Designing a minibinder against RimM

This site on ribosome maturation factor RimM, from an Acidobacteriota bacterium, poses a mixed chemical problem. A strand offers backbone hydrogen bonds and two tryptophans, while a neighbouring helix places nonpolar side chains among charged ones. A binder has to cover the greasy surfaces without stranding polar groups away from water.

Target sequence: MSAAPAADELVVLARITKPRGNKGEVAAQDLCEDLERFAEGTVVSLRRPDGSVEPATIEWAWDHQGRLVIKFEGVASIGDAERLRGSEICIPYGDLGPAPEGEHYYVDLIGCEVLEEGTGRELGKVEAIQEPGGSLLLEIRRDGKELLVPYVPEICVAVDVAAKRITARLPEGLEDLNE

Starting binder, 66 residues: GLEPEFILTFENEEKAEKFLKNLPLYLIEKILKIRIRERNGKINVLIKALVESPEEFYEKLRKVKR

Backbone model:
């Protein structure tokens, strides 16, 4: 069973992909779907590809279809912005607060036990999450094999992150196809 | 056109309401949706708009009296 992250462990909200514009703006892939986390004055941690971490303050941000444009205080040229390529925008896990009603953070899905609806059969534990094409797949482990379970309401019919339990209704044949 | 969503943060409801009351028609015409959220003791106004230049539109929003 995986434990929840320590309160000081960093959680990635977005990944900076490239400079955008000529005044220090950056484009970033939105990984949290919560634009309020990028509000003016928010202090975040920038984790560089080499693992170094520095604080940064958001000046402004906007979103277009999951693509963020962010301006940080003190980042004023395309050269400054280029230094940020590949950086992760993070906050401490303890600063996440509760998830919005009806939603769950990716980090809280890791370690959940997945049980088959009706039978209660243990299908495995969530080890990772894949997002091919924007659709979420839970990677769960069972008997040394991995099973991919789509994270959609029709299949993951109950999610209880506090109990670390997900109830899944497997489509006929899904388990066999993964073999 | 692009459909960006912007976030503007105000210290309280009175400031947010003043901003909303002072929005000129030429900006209102571009706005598709406004959402207002209270978070961390502040007021966030989220504005979705249909524009050709998100940067130019945002700069105009910043100039609206609060």

All structures and outcomes here come from computation, and none was measured in an experiment.

At the start, the binder's first strand pairs with the backbone of target D63 and lays I7 against target L35, E36 and A39. Binder P4, F6 and P54 gather around target W62, and binder Y58 rests on target W60. Salt bridges join binder R39 to target D34 and E36, and binder E55 to target R20. Each design is compared with its parent, the best design so far.

Design 1. Should the binder carry E55D, its affinity for the target is predicted to rise. In the binder's third helix, both glutamate and aspartate form a salt bridge with target R20. Aspartate is one methylene shorter and may give up less freedom in making the same pair, although the contacts alone do not explain the gain. E55D is carried forward.

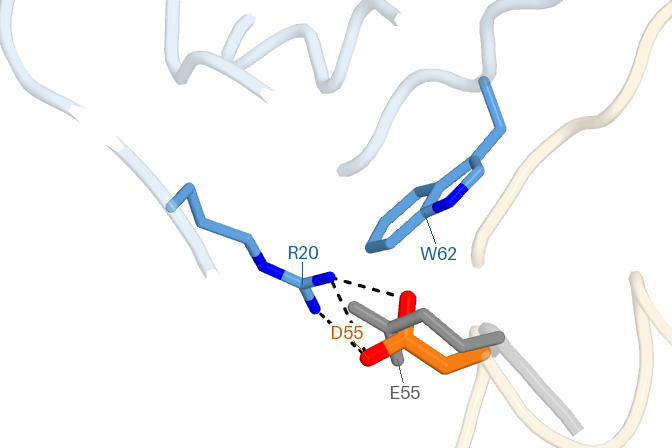
E55D beside target R20 and W62, with the old side chain in gray, the new one in orange and target residues in blue. Only one of the repeated predictions is pictured each time, with dashes for its possible hydrogen bonds; the discussion ignores those that don't recur across predictions.

Design 2. Change: D55Y/Y58D. Predicted effect on the binder's hold on the target: far looser. In the parent's third helix, D55 pairs with target R20 and Y58 lies against target W60 and W62. The variant cannot be placed reliably on the target, so its contacts are unknown. Removing a charge partner and putting a carboxylate beside tryptophans could each be costly, but the two effects cannot be separated here. The parent stays.

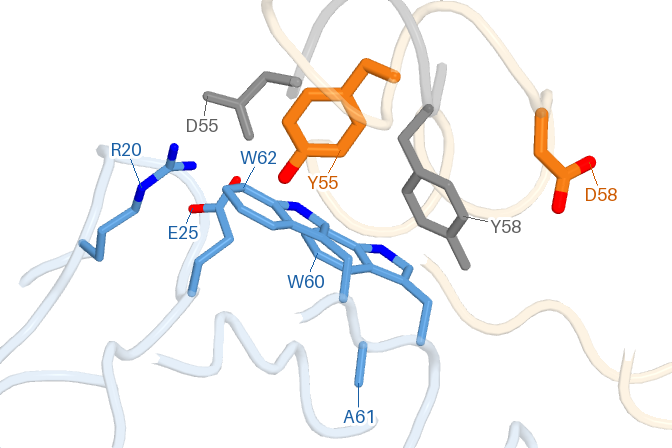
D55Y/Y58D laid onto the parent's pose, near target R20, W60 and W62.

Design 3. For E5N, the computed call is better. This first-strand position keeps its backbone hydrogen bond with target D63, gives up contact with target L35 and adds a side-chain hydrogen bond to D63. Elsewhere, binder Y58 gains packing against target A61 and a hydrogen bond to its backbone, while binder N44 stops packing against target E36. The benefit could come from the new bonds or from removing a negative charge near an acidic target residue. E5N joins the parent.

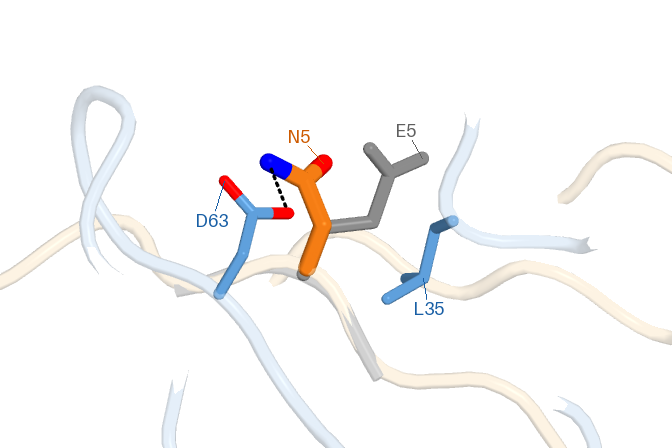
E5N with target L35 and D63.

Design 4. The R35K substitution is predicted to be roughly neutral for affinity. Neither arginine nor lysine makes a lasting target contact from this spot on the binder's second strand, although binder N44 regains its packing against target E36. Exchanging one unengaged positive side chain for another plausibly matters little. The change is not kept.

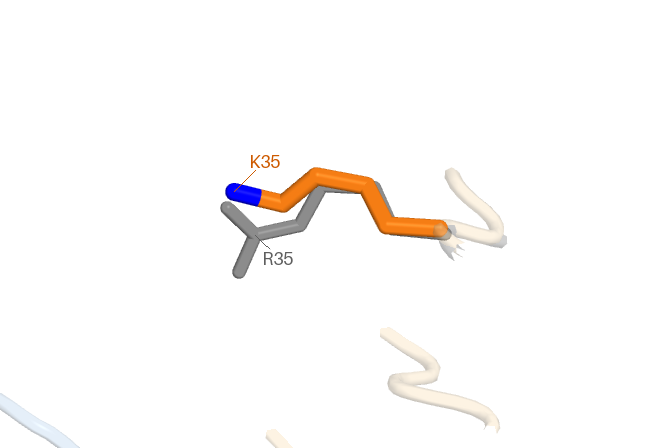
R35K, with no target residue close enough to be drawn.

Design 5. Should the binder carry E3Y, its predicted affinity will fall sharply. In the binder's opening loop, E3 only grazes target H64, whereas Y3 makes a hydrogen bond with it involving the backbone. That apparent gain does not explain the loss. The bulky ring may suit the loop poorly, and an added hydrogen bond is no guarantee of improvement. The parent keeps E3.

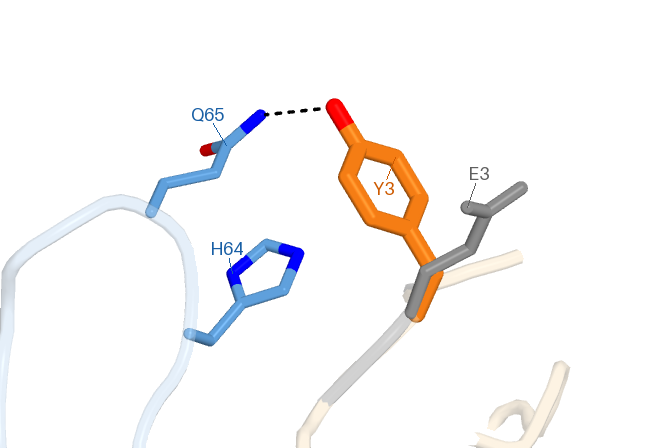
E3Y beside target H64 and Q65.

Design 6. Change: I7L/Y58F. Modelled effect on the binder's hold: tighter. On the first strand, L7 keeps isoleucine's contacts with target L35, E36 and A39 and adds a backbone-to-backbone hydrogen bond with target A61. On the third helix, F58 still covers target W60 and W62 but loses tyrosine's packing and hydrogen bond with A61. Binder N44 again packs against target E36.

Target A61 thus trades a side-chain partner for a backbone one. Leucine branches farther from the backbone than isoleucine and may let the strands pair more fully, while removing the tyrosine hydroxyl may free A61 for that pairing. Neither change can be credited alone, and both are carried forward.

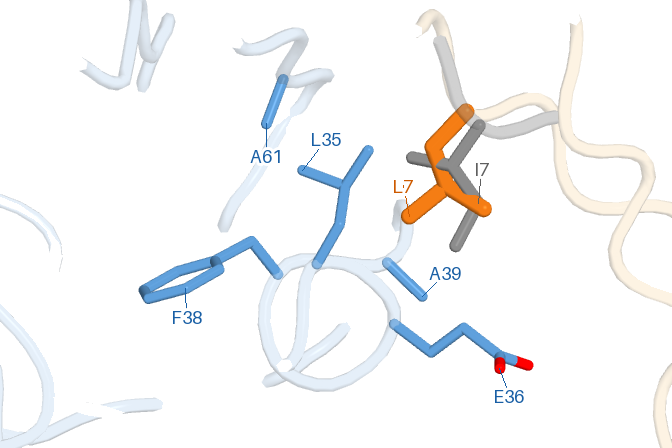
I7L among target L35, E36, F38, A39 and A61.

Design 7. For P4L, the predicted call is far worse. Leucine in the opening loop keeps proline's contact with target W62 and also reaches target H64, and binder K65 gains a salt bridge with target E40. These additions do not account for the result. Proline restricts its own backbone, so it may hold the loop in a shape that leads neatly into the first strand. P4 stays.

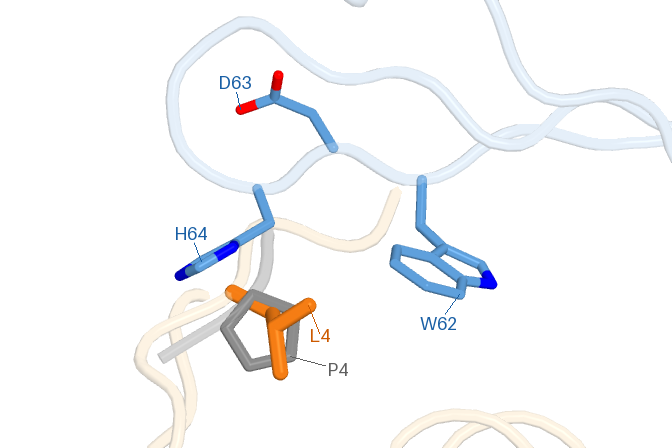
P4L alongside target W62, D63 and H64.

Design 8. The L7F substitution greatly reduces predicted affinity. Phenylalanine retains the contacts with target L35, E36 and A39 and adds target F38, but the backbone hydrogen bond to target A61 disappears. Binder R39 also loses its salt bridge with target E36. The ring probably takes up too much room, pushing the first strand out of its best pairing. The parent retains leucine.

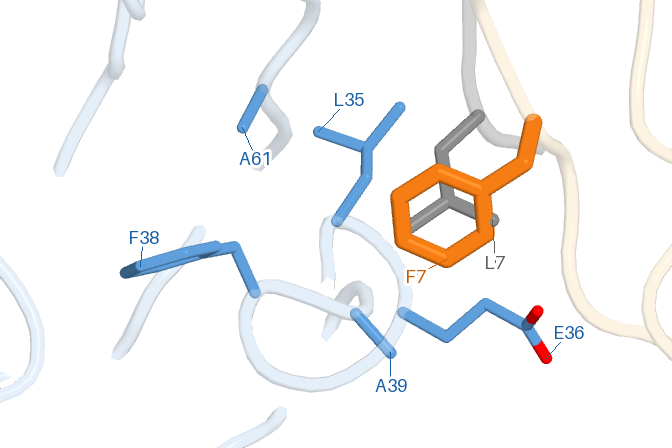
L7F among target L35, E36, F38, A39 and A61.

Design 9. Should the binder carry R37G, its affinity is expected to hold about steady. Glycine removes this second-strand residue's salt bridge with target E36, and binder R39 loses its bridge to E36 too. However, binder R35 now pairs with that glutamate, while binder T9 and L46 gain packing against target A39 and L35, respectively. Neighbouring arginines seem able to stand in for one another. With no clear gain, the change is dropped.

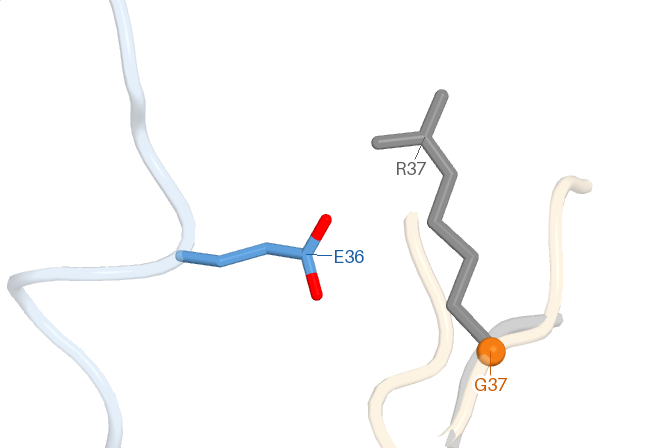
R37G opposite target E36.

Design 10. Change: D55L. Predicted effect on the binder's hold: much looser. Leucine settles against target W60 and W62, but the third helix loses its salt bridge with target R20. Because this change comes alone, it suggests that the charge pair is worth more here than extra nonpolar contact, which is also consistent with design 2. D55 stays.

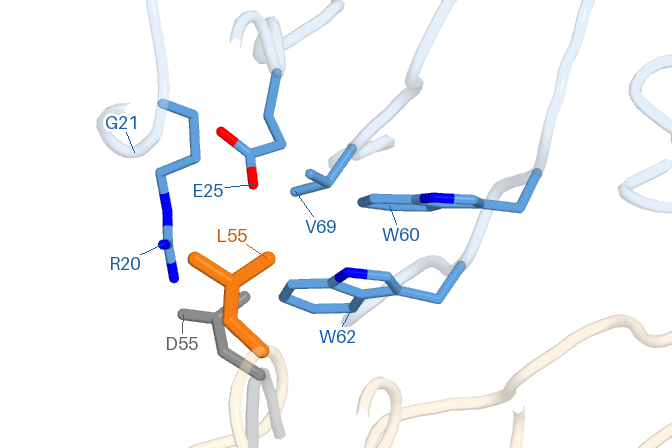
D55L with nearby target residues, including R20, W60 and W62.

Design 11. For T9S/R39K, the computed call is worse. On the first strand, threonine and serine both merely brush target A39 and E40. On the second, lysine still lies against target E36 but lacks arginine's salt bridges to target D34 and E36. Binder N44 also loses its packing against E36. A close approach to the like-charged target R37 disappears, and binder K42 gains a hydrogen bond to the backbone of target E40, but these evidently do not compensate. Arginine's broad guanidinium group may span the acids better than lysine's amine, though a cost from T9S cannot be excluded. Neither change is kept.

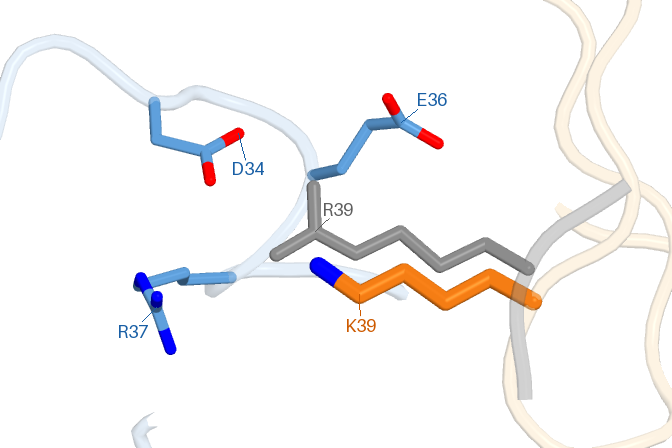
R39K near target D34, E36 and R37.

Design 12. The E3G/L7F pair strongly reduces predicted affinity. Glycine, like glutamate, hardly engages target H64, and binder P4 replaces L2 in packing against that histidine. Binder F7 again reaches target F38 and lacks the backbone bond to target A61. L7F alone causes a large loss in design 8, so it could suffice here, leaving the effect of E3G unknown. The parent is unchanged.

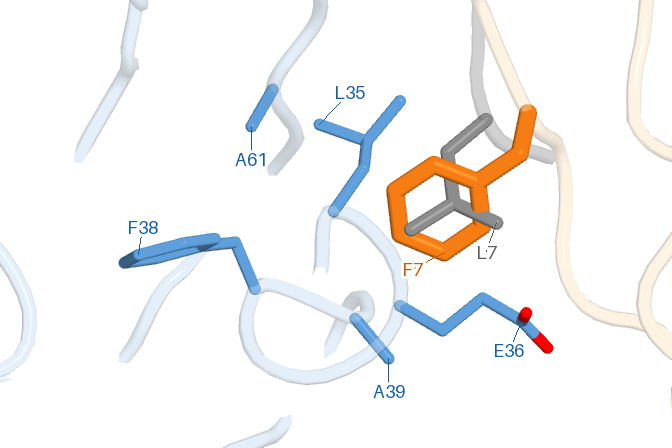
L7F, from E3G/L7F, with target L35, E36, F38, A39 and A61.

Design 13. Should the binder carry N5L, its modelled affinity will stay about level. Leucine keeps the first strand's backbone bond to target D63 and exchanges the side-chain hydrogen bond for contact with target L35. Asparagine's extra bond is therefore replaceable. Both residues are uncharged, which supports the idea that design 3 benefits from shedding glutamate's charge. The parent keeps N5.

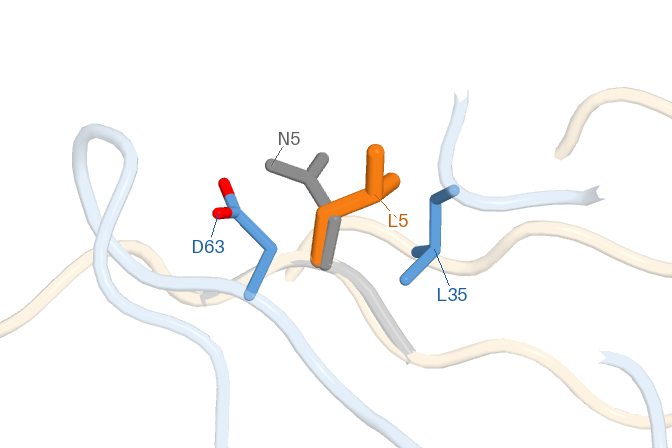
N5L with target L35 and D63.

Design 14. Change: N5S/D55E. Expected effect on the binder's hold: looser. Serine preserves the backbone bond to target D63 but not the side-chain bond. Glutamate in the third helix now only skims target R20 and W62, without aspartate's salt bridge. The result agrees with the preference for aspartate in design 1, although serine, which lacks both asparagine's bond and leucine's packing, may contribute. Both changes are discarded.

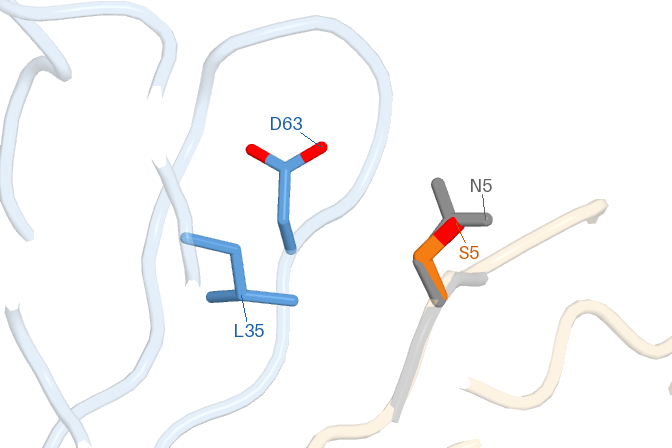
N5S with target L35 and D63.

Design 15. For R66H, the predicted call is no real difference. The binder's terminal arginine has only a glancing contact with target E40, and histidine makes no persistent contact, so there is probably little to lose. The parent stays.

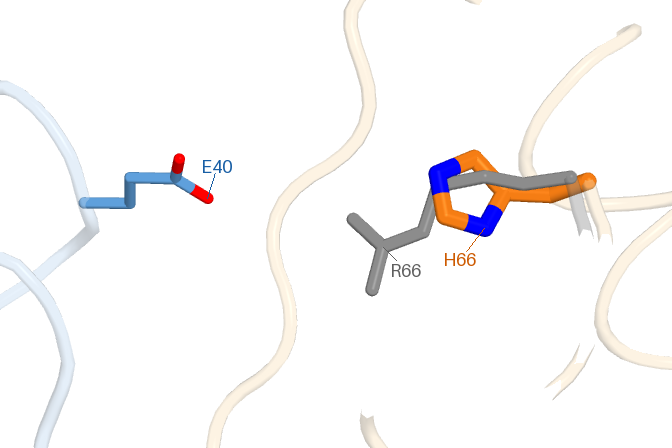
R66H near target E40.

The best design overall is design 6, which carries E5N/I7L/E55D/Y58F. It is predicted to be far better than the starting binder, and its interface is modelled with confidence.

Final sequence: GLEPNFLLTFENEEKAEKFLKNLPLYLIEKILKIRIRERNGKINVLIKALVESPDEFFEKLRKVKR

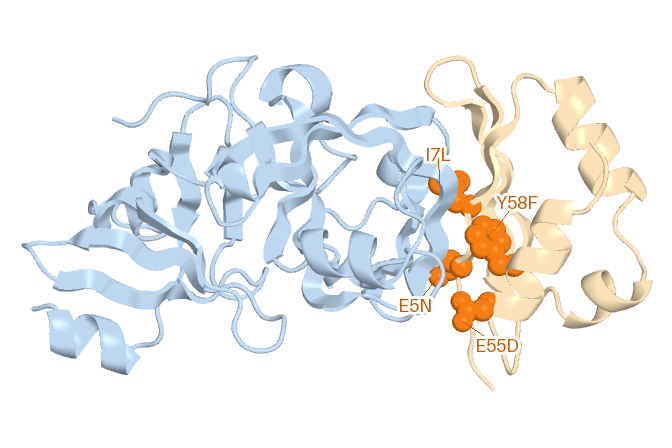
The final complex, with the target in pale blue, the binder in pale orange and the side chains changed by E5N/I7L/E55D/Y58F as orange spheres.

For this target, the predictions favor a binder strand whose positions 5 and 7 pair with the backbone of target D63 and A61. Position 5 does well with uncharged asparagine or leucine, and position 7 with leucine against the target helix. Binder P4, F6, P54, F58 and R62 cover the target's tryptophans, mostly with nonpolar rings. Around this core, the favored charges are complementary: a short aspartate at binder 55 for target R20, binder E59 for target K23, and arginine on the second strand, probably best retained at 39, for target D34 and E36. Binder positions 35, 37 and 66 tolerate the single changes tried.

The predictions disfavor phenylalanine at binder position 7, tyrosine at 3, leucine in place of P4, and trading the acid at 55 for a nonpolar side chain. Each of these gains a contact yet fares far worse, so added contact appears to matter less than preserving strand pairing, loop shape and the charge pair with target R20.